The target is a Knr4/Smi1-like domain-containing protein from Flavobacteriaceae.

Target sequence: MGKKYMKVFDELRKAGIDSKDIEELEKFYGEERFIRGRDGFIAVEDKDFEGMQDFFNDYTLFNDLKVILTDENSNYWCVFVGGARKGMVCHLDHEEQDQQQPRFKSISRLLEVIEQHKEAYDFYELKELSENVFDFPSKTLEDFQGRKQIIEQLYQEIDNLDTEDESYDQSRSSHIYSIIVLSIASEVDAHIKPFLDDEDDYVKEFAETAMKFWRGEIVTF

Starting minibinder: MDSERIKEALEMLKEAARAGASEEELEELFEYLAENYVDPDSPAEDFQLYFLREQFIRPLRRR

Structure prediction before any mutation:
Amino acid sequence: MGKKYMKVFDELRKAGIDSKDIEELEKFYGEERFIRGRDGFIAVEDKDFEGMQDFFNDYTLFNDLKVILTDENSNYWCVFVGGARKGMVCHLDHEEQDQQQPRFKSISRLLEVIEQHKEAYDFYELKELSENVFDFPSKTLEDFQGRKQIIEQLYQEIDNLDTEDESYDQSRSSHIYSIIVLSIASEVDAHIKPFLDDEDDYVKEFAETAMKFWRGEIVTF
Amino acid sequence: MDSERIKEALEMLKEAARAGASEEELEELFEYLAENYVDPDSPAEDFQLYFLREQFIRPLRRR
Repeated sequence: MGKKYMKVFDELRKAGIDSKDIEELEKFYGEERFIRGRDGFIAVEDKDFEGMQDFFNDYTLFNDLKVILTDENSNYWCVFVGGARKGMVCHLDHEEQDQQQPRFKSISRLLEVIEQHKEAYDFYELKELSENVFDFPSKTLEDFQGRKQIIEQLYQEIDNLDTEDESYDQSRSSHIYSIIVLSIASEVDAHIKPFLDDEDDYVKEFAETAMKFWRGEIVTF
Repeated sequence: MDSERIKEALEMLKEAARAGASEEELEELFEYLAENYVDPDSPAEDFQLYFLREQFIRPLRRR
């Protein structure tokens, strides 16, 4: 009875994730490096997948997310399988679970960056590189097709959140963080600065960090 | 079948918060529950306890 790694792919296919991304993730899972856990980009075995997804399904904050890689320290790379961010990839830190802002536009982009930066053992080392390796945020982010519509949909999703939901504050901040990292230079006044006065201190702090990024004080966030 | 212990831990945090426990008291309870009620081999249970902690601590830290 060995470990099994099939359920993540079954769920991604069911959700309609791009088959090319799924095939690349399957190839990645087959590589010795990611099964043996030599670094923090580790295949998610079926039991861990089931446990995380069972928990995720109970909360609005997580119900669009599927775990795809882990560091075996309760942190996960996830893909969005619904909502405005569908197909994009984020990294969930178990201590900051609303930090769901997309890091990559696709699973393929995540895997490409992992292969390009083998010196980085995990997400945290990717963040510490001297150059920004993430698709978002990026100072050179082009206005790709559909980006503005994604941002508009994120605002609509915030408006549709149930304010009595027990994860409301985190669901709201997750959406705001996503709006902020998807913004381009010309949108700082529209999509970042208004959050510097937000009622939620976590949102305010994130907006302050984003302003440091646009002022050139930090490489990424 | 999920562990009944994690469900008990989640309810204990909820009950303490409803009873008006301070942030410091909730942090102490959280540390006790993390050490004694979470399967150390279950990332999902660890994740769940941290999630619930944030639901009760985050409002206390909001201005």

Every structure and binding outcome here is a computed prediction, with no experimental measurement behind it.

## Mutant 1

The starting design is the first incumbent, meaning the best design so far. How do A44D and F47N in its helix 3, plus R63E at its tail, affect it?

Result: The mutant is predicted to bind far worse, and the incumbent stays. No reliable pose emerges. A44 lay against target M52, and F47 sat among target M52, F55, F56, F62, Y76 and L92. Polar replacements probably suit this greasy patch badly. R63 had no lasting contact.

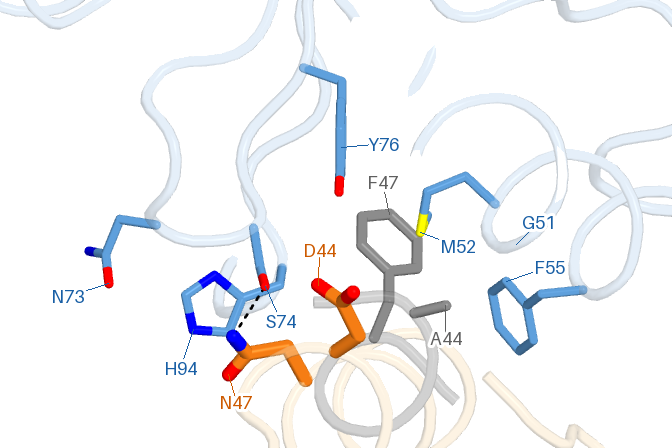
F47N and A44D near target M52, F55 and Y76, with old side chains gray, new ones orange and target residues blue. Throughout, dashed lines are the polar contacts of just the one model drawn; the description keeps to bonds found in a majority of the models.

## Mutant 2

What do E54R and Q55L do, further along helix 3?

Result: This is a better predicted binder and becomes the incumbent. E54 hardly reached the target, whereas R54 forms a salt bridge with target D98, hydrogen-bonds to the backbone of E95 and rests on Y202. Swapping a negative charge for a positive one plausibly suits this acidic loop. L55 gives up a hydrogen bond to the backbone of target E166 but packs against E166 and S167.

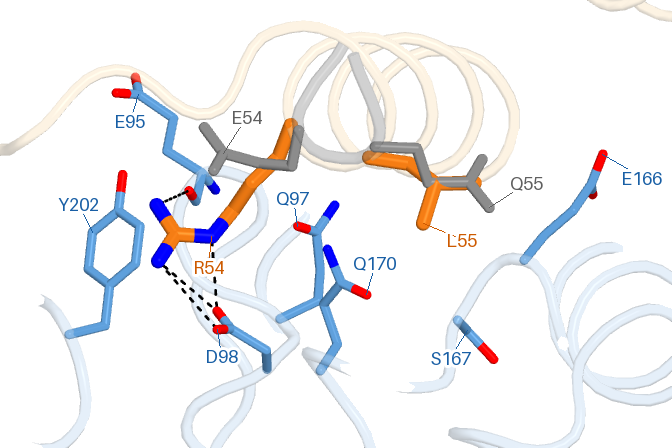
E54R and Q55L with target E95, D98, E166 and S167.

## Mutant 3

How does helix 3 fare with P43S, F47V and F51V?

Result: The mutant is a far poorer predicted binder and is dropped. It has no dependable pose. P43 touched target E72 and S74, while the two phenylalanines together covered target F55, Y59, F62 and their neighbors. Short valines probably cannot fill that space, though the edits are not tested separately.

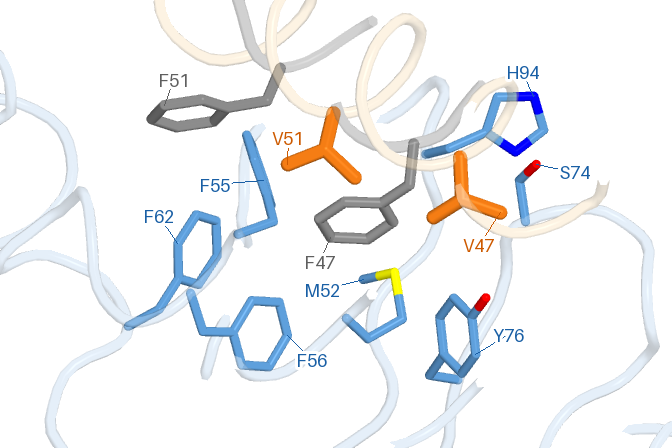
F47V and F51V with target F55, F56, F62 and Y76.

## Mutant 4

What follows from P59D, R61K and R62I at the end of helix 3?

Result: The mutant is predicted to bind worse, so the incumbent holds. P59 only grazed target Y202, and D59 brings a negative charge close to target D169, a likely source of repulsion. K61 lies against Y202 as R61 did, and I62 adds contact with D169.

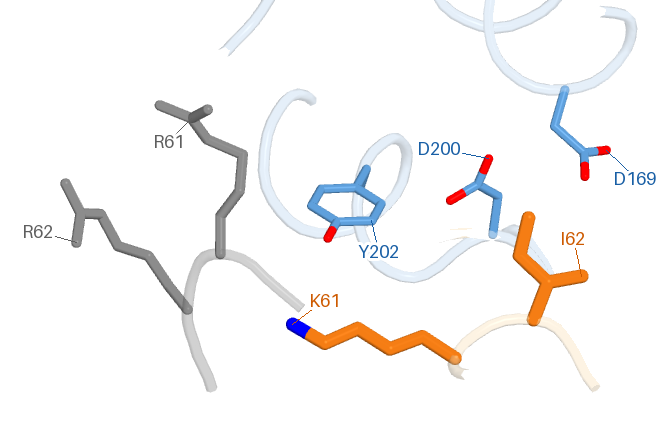
R61K and R62I near target D169, D200 and Y202, with the old binder overlaid on the new pose.

## Mutant 5

What is the combined effect of A44R, F51I and R58K?

Result: Predicted binding is about the same, and the edits are not kept. R44 gains a salt bridge with target D48. However, I51 retains only target F55 and F62 of the five residues F51 touched, and K58 loses the salt bridge R58 made with target D169. Gains and losses may cancel.

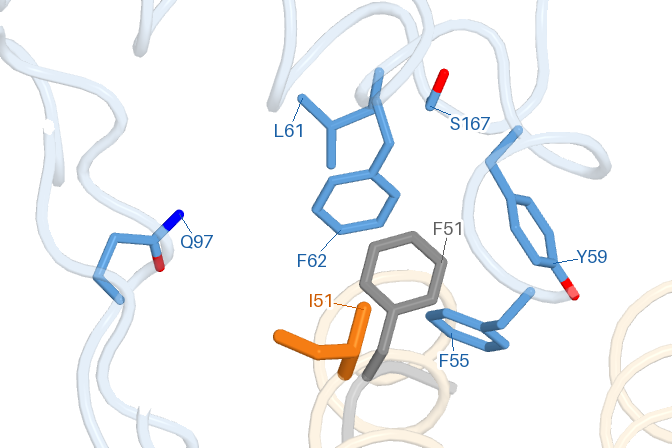
F51I with target F55, Y59, L61 and F62.

## Mutant 6

Where do D46L, Y50S and P59Q take the design?

Result: It is predicted to bind far better, and all three edits pass into the new incumbent. L46 trades a hydrogen bond to target S74 for packing against both S74 and H94, and removes a negative charge facing an acidic target. The small S50 still touches H94 but leaves target E95, while binder R54 gains contact with E95 and a hydrogen bond to the H94 backbone. Removing the tyrosine may make room for the arginine. Q59 only brushes target E166.

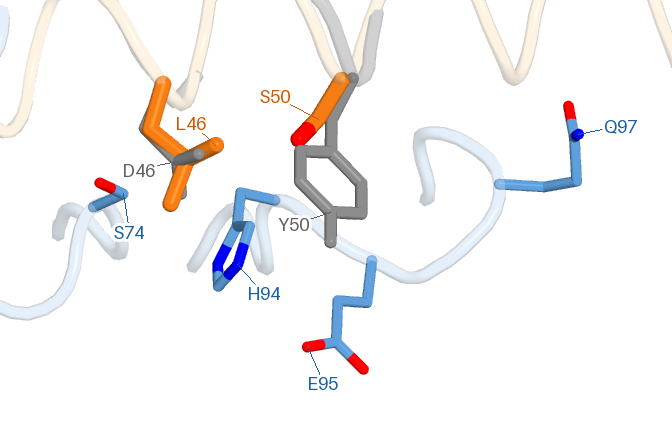
D46L and Y50S with target S74, H94 and E95.

## Mutant 7

What happens with K7Q in helix 1 and A44R in helix 3?

Result: The mutant is an equivalent predicted binder, leaving the incumbent in place. Binder position 7 makes no stable contact either way. R44 again pairs with target D48, but binder R54 loses its hydrogen bonds to the backbone of target H94 and E96. The added salt bridge brings no evident net gain.

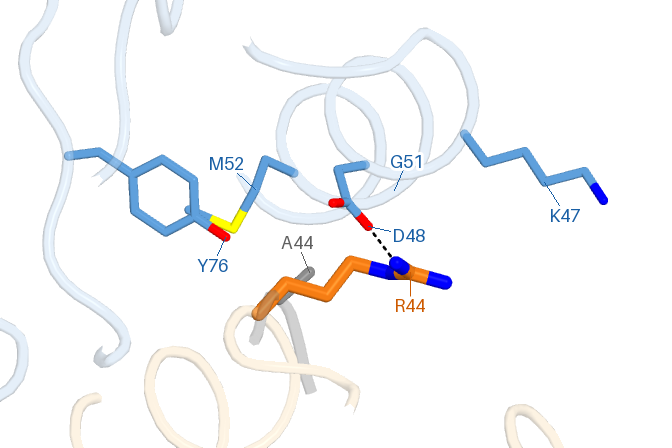
A44R with target D48, G51, M52 and Y76.

## Mutant 8

Do L10K in helix 1 and L46I in helix 3 matter?

Result: The mutant is predicted to bind about as well, and the incumbent stays. Both L10 and K10 merely skim target F55. I46 packs against target S74 and H94 just as leucine does, suggesting that either hydrophobic shape serves.

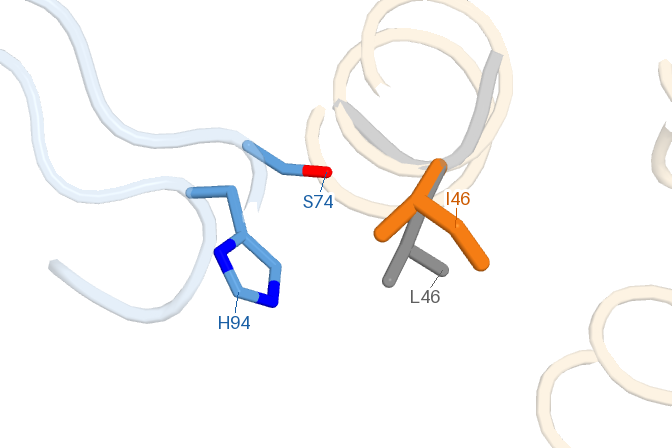
L46I with target S74 and H94.

## Mutant 9

What about P43M, L46T and R54H?

Result: This poorer predicted binder is set aside. M43 adds contact with target D48, but the smaller T46 no longer reaches target H94. R54 engaged the target loop from H94 to D98, salt bridge included, whereas H54 holds only E95. Histidine, shorter and mostly uncharged, probably cannot stand in for arginine here.

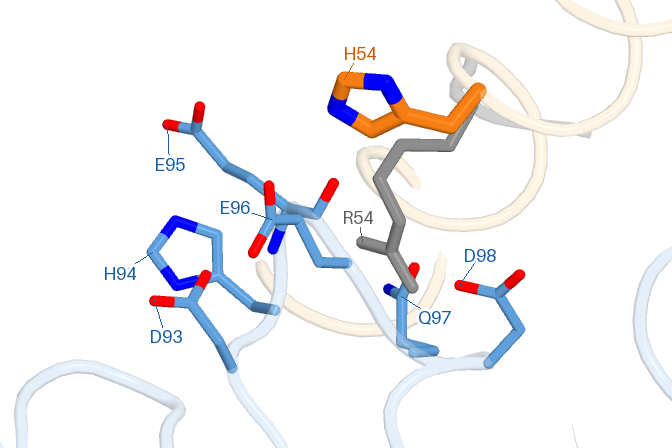
R54H with the target loop from D93 to D98.

## Mutant 10

How does the interface respond to F51Y and L55W?

Result: The mutant is predicted to bind worse and is not kept. Y51 preserves the hydrophobic contacts of F51 and adds a hydrogen bond to target S167. W55 bonds to the backbone of target E166 but loses the packing on S167. Elsewhere, binder A44 loses its backbone bond to target Y76. The larger side chains may disturb the helix's seating, but the contacts give no clear explanation.

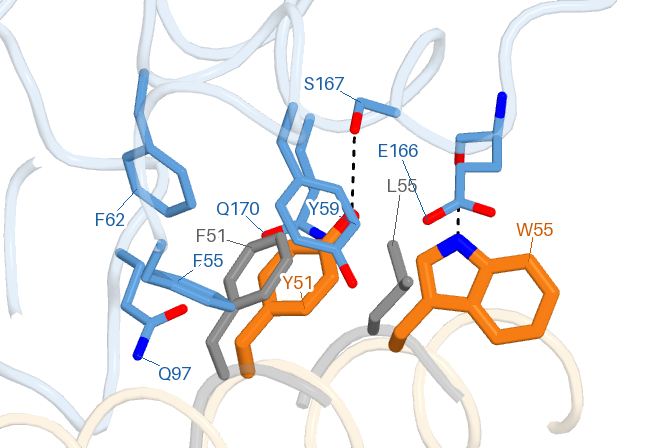
F51Y and L55W with target F55, Y59, E166 and S167.

## Mutant 11

What comes of F47M, Q48T and F51M in the middle of helix 3?

Result: The mutant is predicted to bind far worse, and the incumbent remains. M47 loses target F56 and F62. M51 shifts toward F56 and L92, abandoning target Y59 and L61. T48 adds contact with target M52 but lacks the hydrogen bond from Q48 to the backbone of target G51. Flexible methionines may fit this aromatic pocket less well than flat, rigid rings.

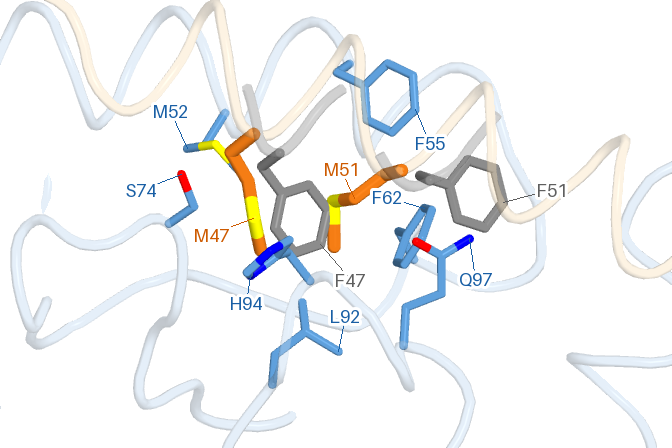
F47M and F51M with target M52, F55, F62 and L92.

## Mutant 12

How does A44R fare alongside Q48M and L52V?

Result: The mutant is predicted to bind better and takes over as incumbent. R44 forms its salt bridge with target D48. M48 drops the bond to target G51 but stays against F55, and V52 moves from target Y59 to F55. Binder F47 also regains F55. Since A44R brought no gain in two earlier combinations, the hydrophobic cover around target F55 may be what helps.

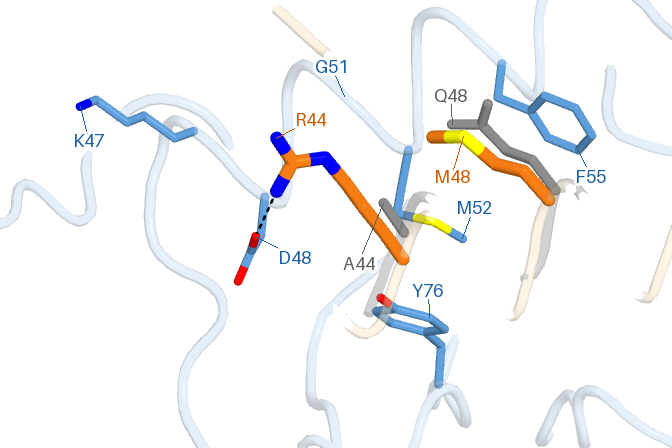
A44R and Q48M with target D48, G51, M52 and F55.

## Mutant 13

What do L10V in helix 1 and S50L in helix 3 change?

Result: They give a poorer predicted binder and are discarded. V10 loses the contact L10 now makes with target F55. L50 touches target H94 as serine did, but binder L46 loses H94, so extra bulk at position 50 may crowd this spot. Either edit could be responsible.

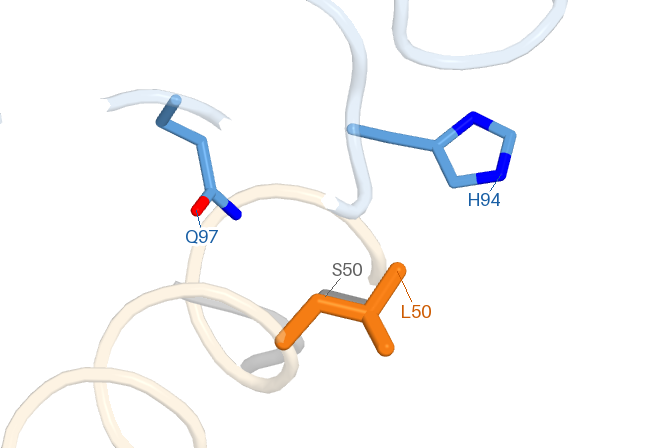
S50L with target H94 and Q97.

## Mutant 14

How does the incumbent take F51I, R58M and R61M?

Result: The mutant is predicted to bind worse, so nothing carries forward. R58 made salt bridges with target D98 and D200 and hydrogen bonds to Q97, S173 and the backbone of D169. M58 offers only packing. M61 loses a hydrogen bond to target Y202, and I51 again misses target Y59 and L61. Because F51I appeared in a neutral mutant that kept both positive charges, their loss is the likelier cause.

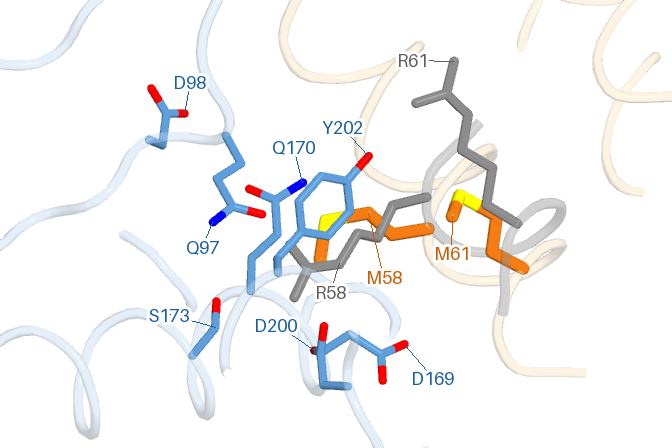
R58M and R61M with target D98, D169, D200 and Y202.

## Mutant 15

What is the effect of R54L with L55N?

Result: The mutant is a poorer predicted binder, and the incumbent stands. L54 touches only target E95 and cannot reproduce the arginine's hydrogen bonds to the loop backbone. N55 bonds to target Q170 and the backbone of E166, but loses packing on Y59 and S167. The new bonds apparently do not repay these losses.

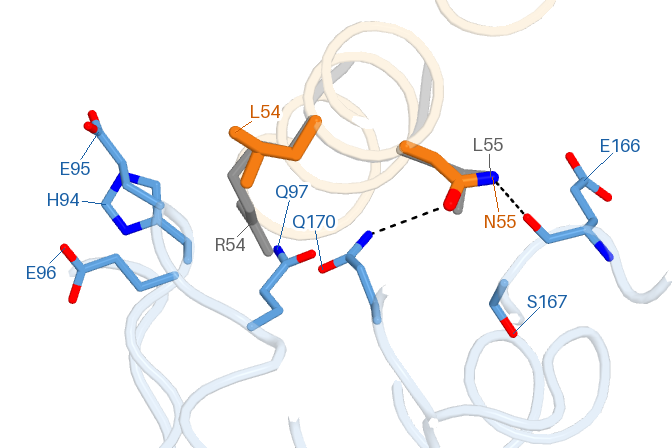
R54L and L55N with target H94, E95, E166 and Q170.

## Mutant 16

What results from D2E near the N-terminus, with R54A and R58P?

Result: This mutant is predicted to bind worse and is dropped. The pose shifts. A54 scarcely reaches the target, and P58 replaces the arginine's polar network with a backbone hydrogen bond to target Y202. Proline may also distort the helix. Binder position 2 only grazes target G51, before and after.

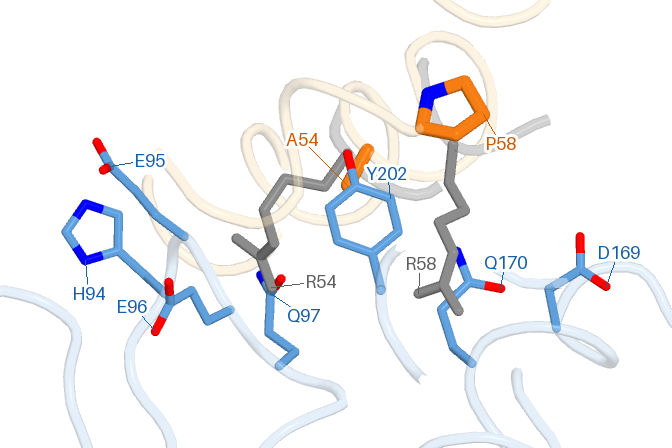
R58P and R54A with target E95, Q97, D169 and Y202.

## Mutant 17

How do R54M, L55F and R62E play out?

Result: The mutant is a far poorer predicted binder, and the incumbent stays. M54 has almost no hold on the target loop, and F55 on the binder keeps only target E166. R62 formed a salt bridge with target D169, whereas E62 puts a negative charge near D169 and D200. Repulsion probably compounds the lost contacts.

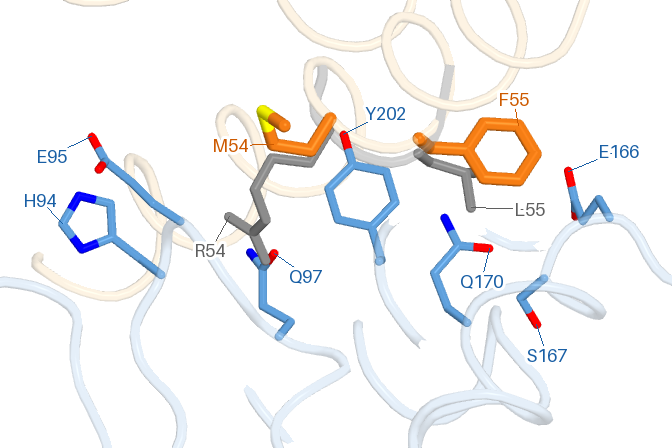
R54M and L55F with target E95, Q97, E166 and S167.

## What the predictions favor

The best design is mutant 12, which carries A44R, D46L, Q48M, Y50S, L52V, E54R, Q55L and P59Q. It has a confidently modelled interface and is predicted to bind far better than the start.

Final sequence: MDSERIKEALEMLKEAARAGASEEELEELFEYLAENYVDPDSPRELFMLSFVRRLFIRQLRRR

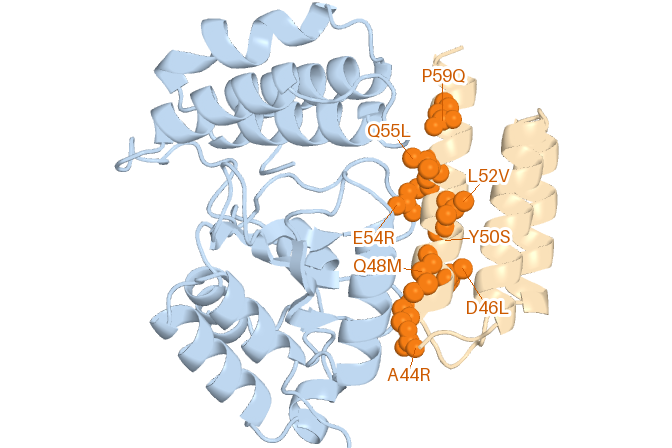
The whole final complex, with the target pale blue, the binder pale orange and side chains that differ from the start as orange spheres.

Binder helix 3 carries the interface. Since edits came in groups, preferences at single positions are inferences. The predictions favor phenylalanine at binder positions 47 and 51, against the hydrophobic patch around target F55 and F62. Every mutant replacing F47 is predicted to bind far worse, while isoleucine at 51 is tolerated in one combination. Around this core, they favor leucine or isoleucine at binder position 46, a small residue at 50, methionine at 48, valine at 52 and leucine at 55.

The target's acidic loops call for positive charge: binder R54 along target H94 to Q97, R58 between target D98 and D200, and R62 beside target D169. Binder R44 pairs with target D48 but shows no clear benefit of its own.

The predictions disfavor small or polar residues at binder position 47, uncharged replacements at 54 and 58, bulky aromatics at 55, and acidic residues at 59 or 62, where they face the target's own negative charges.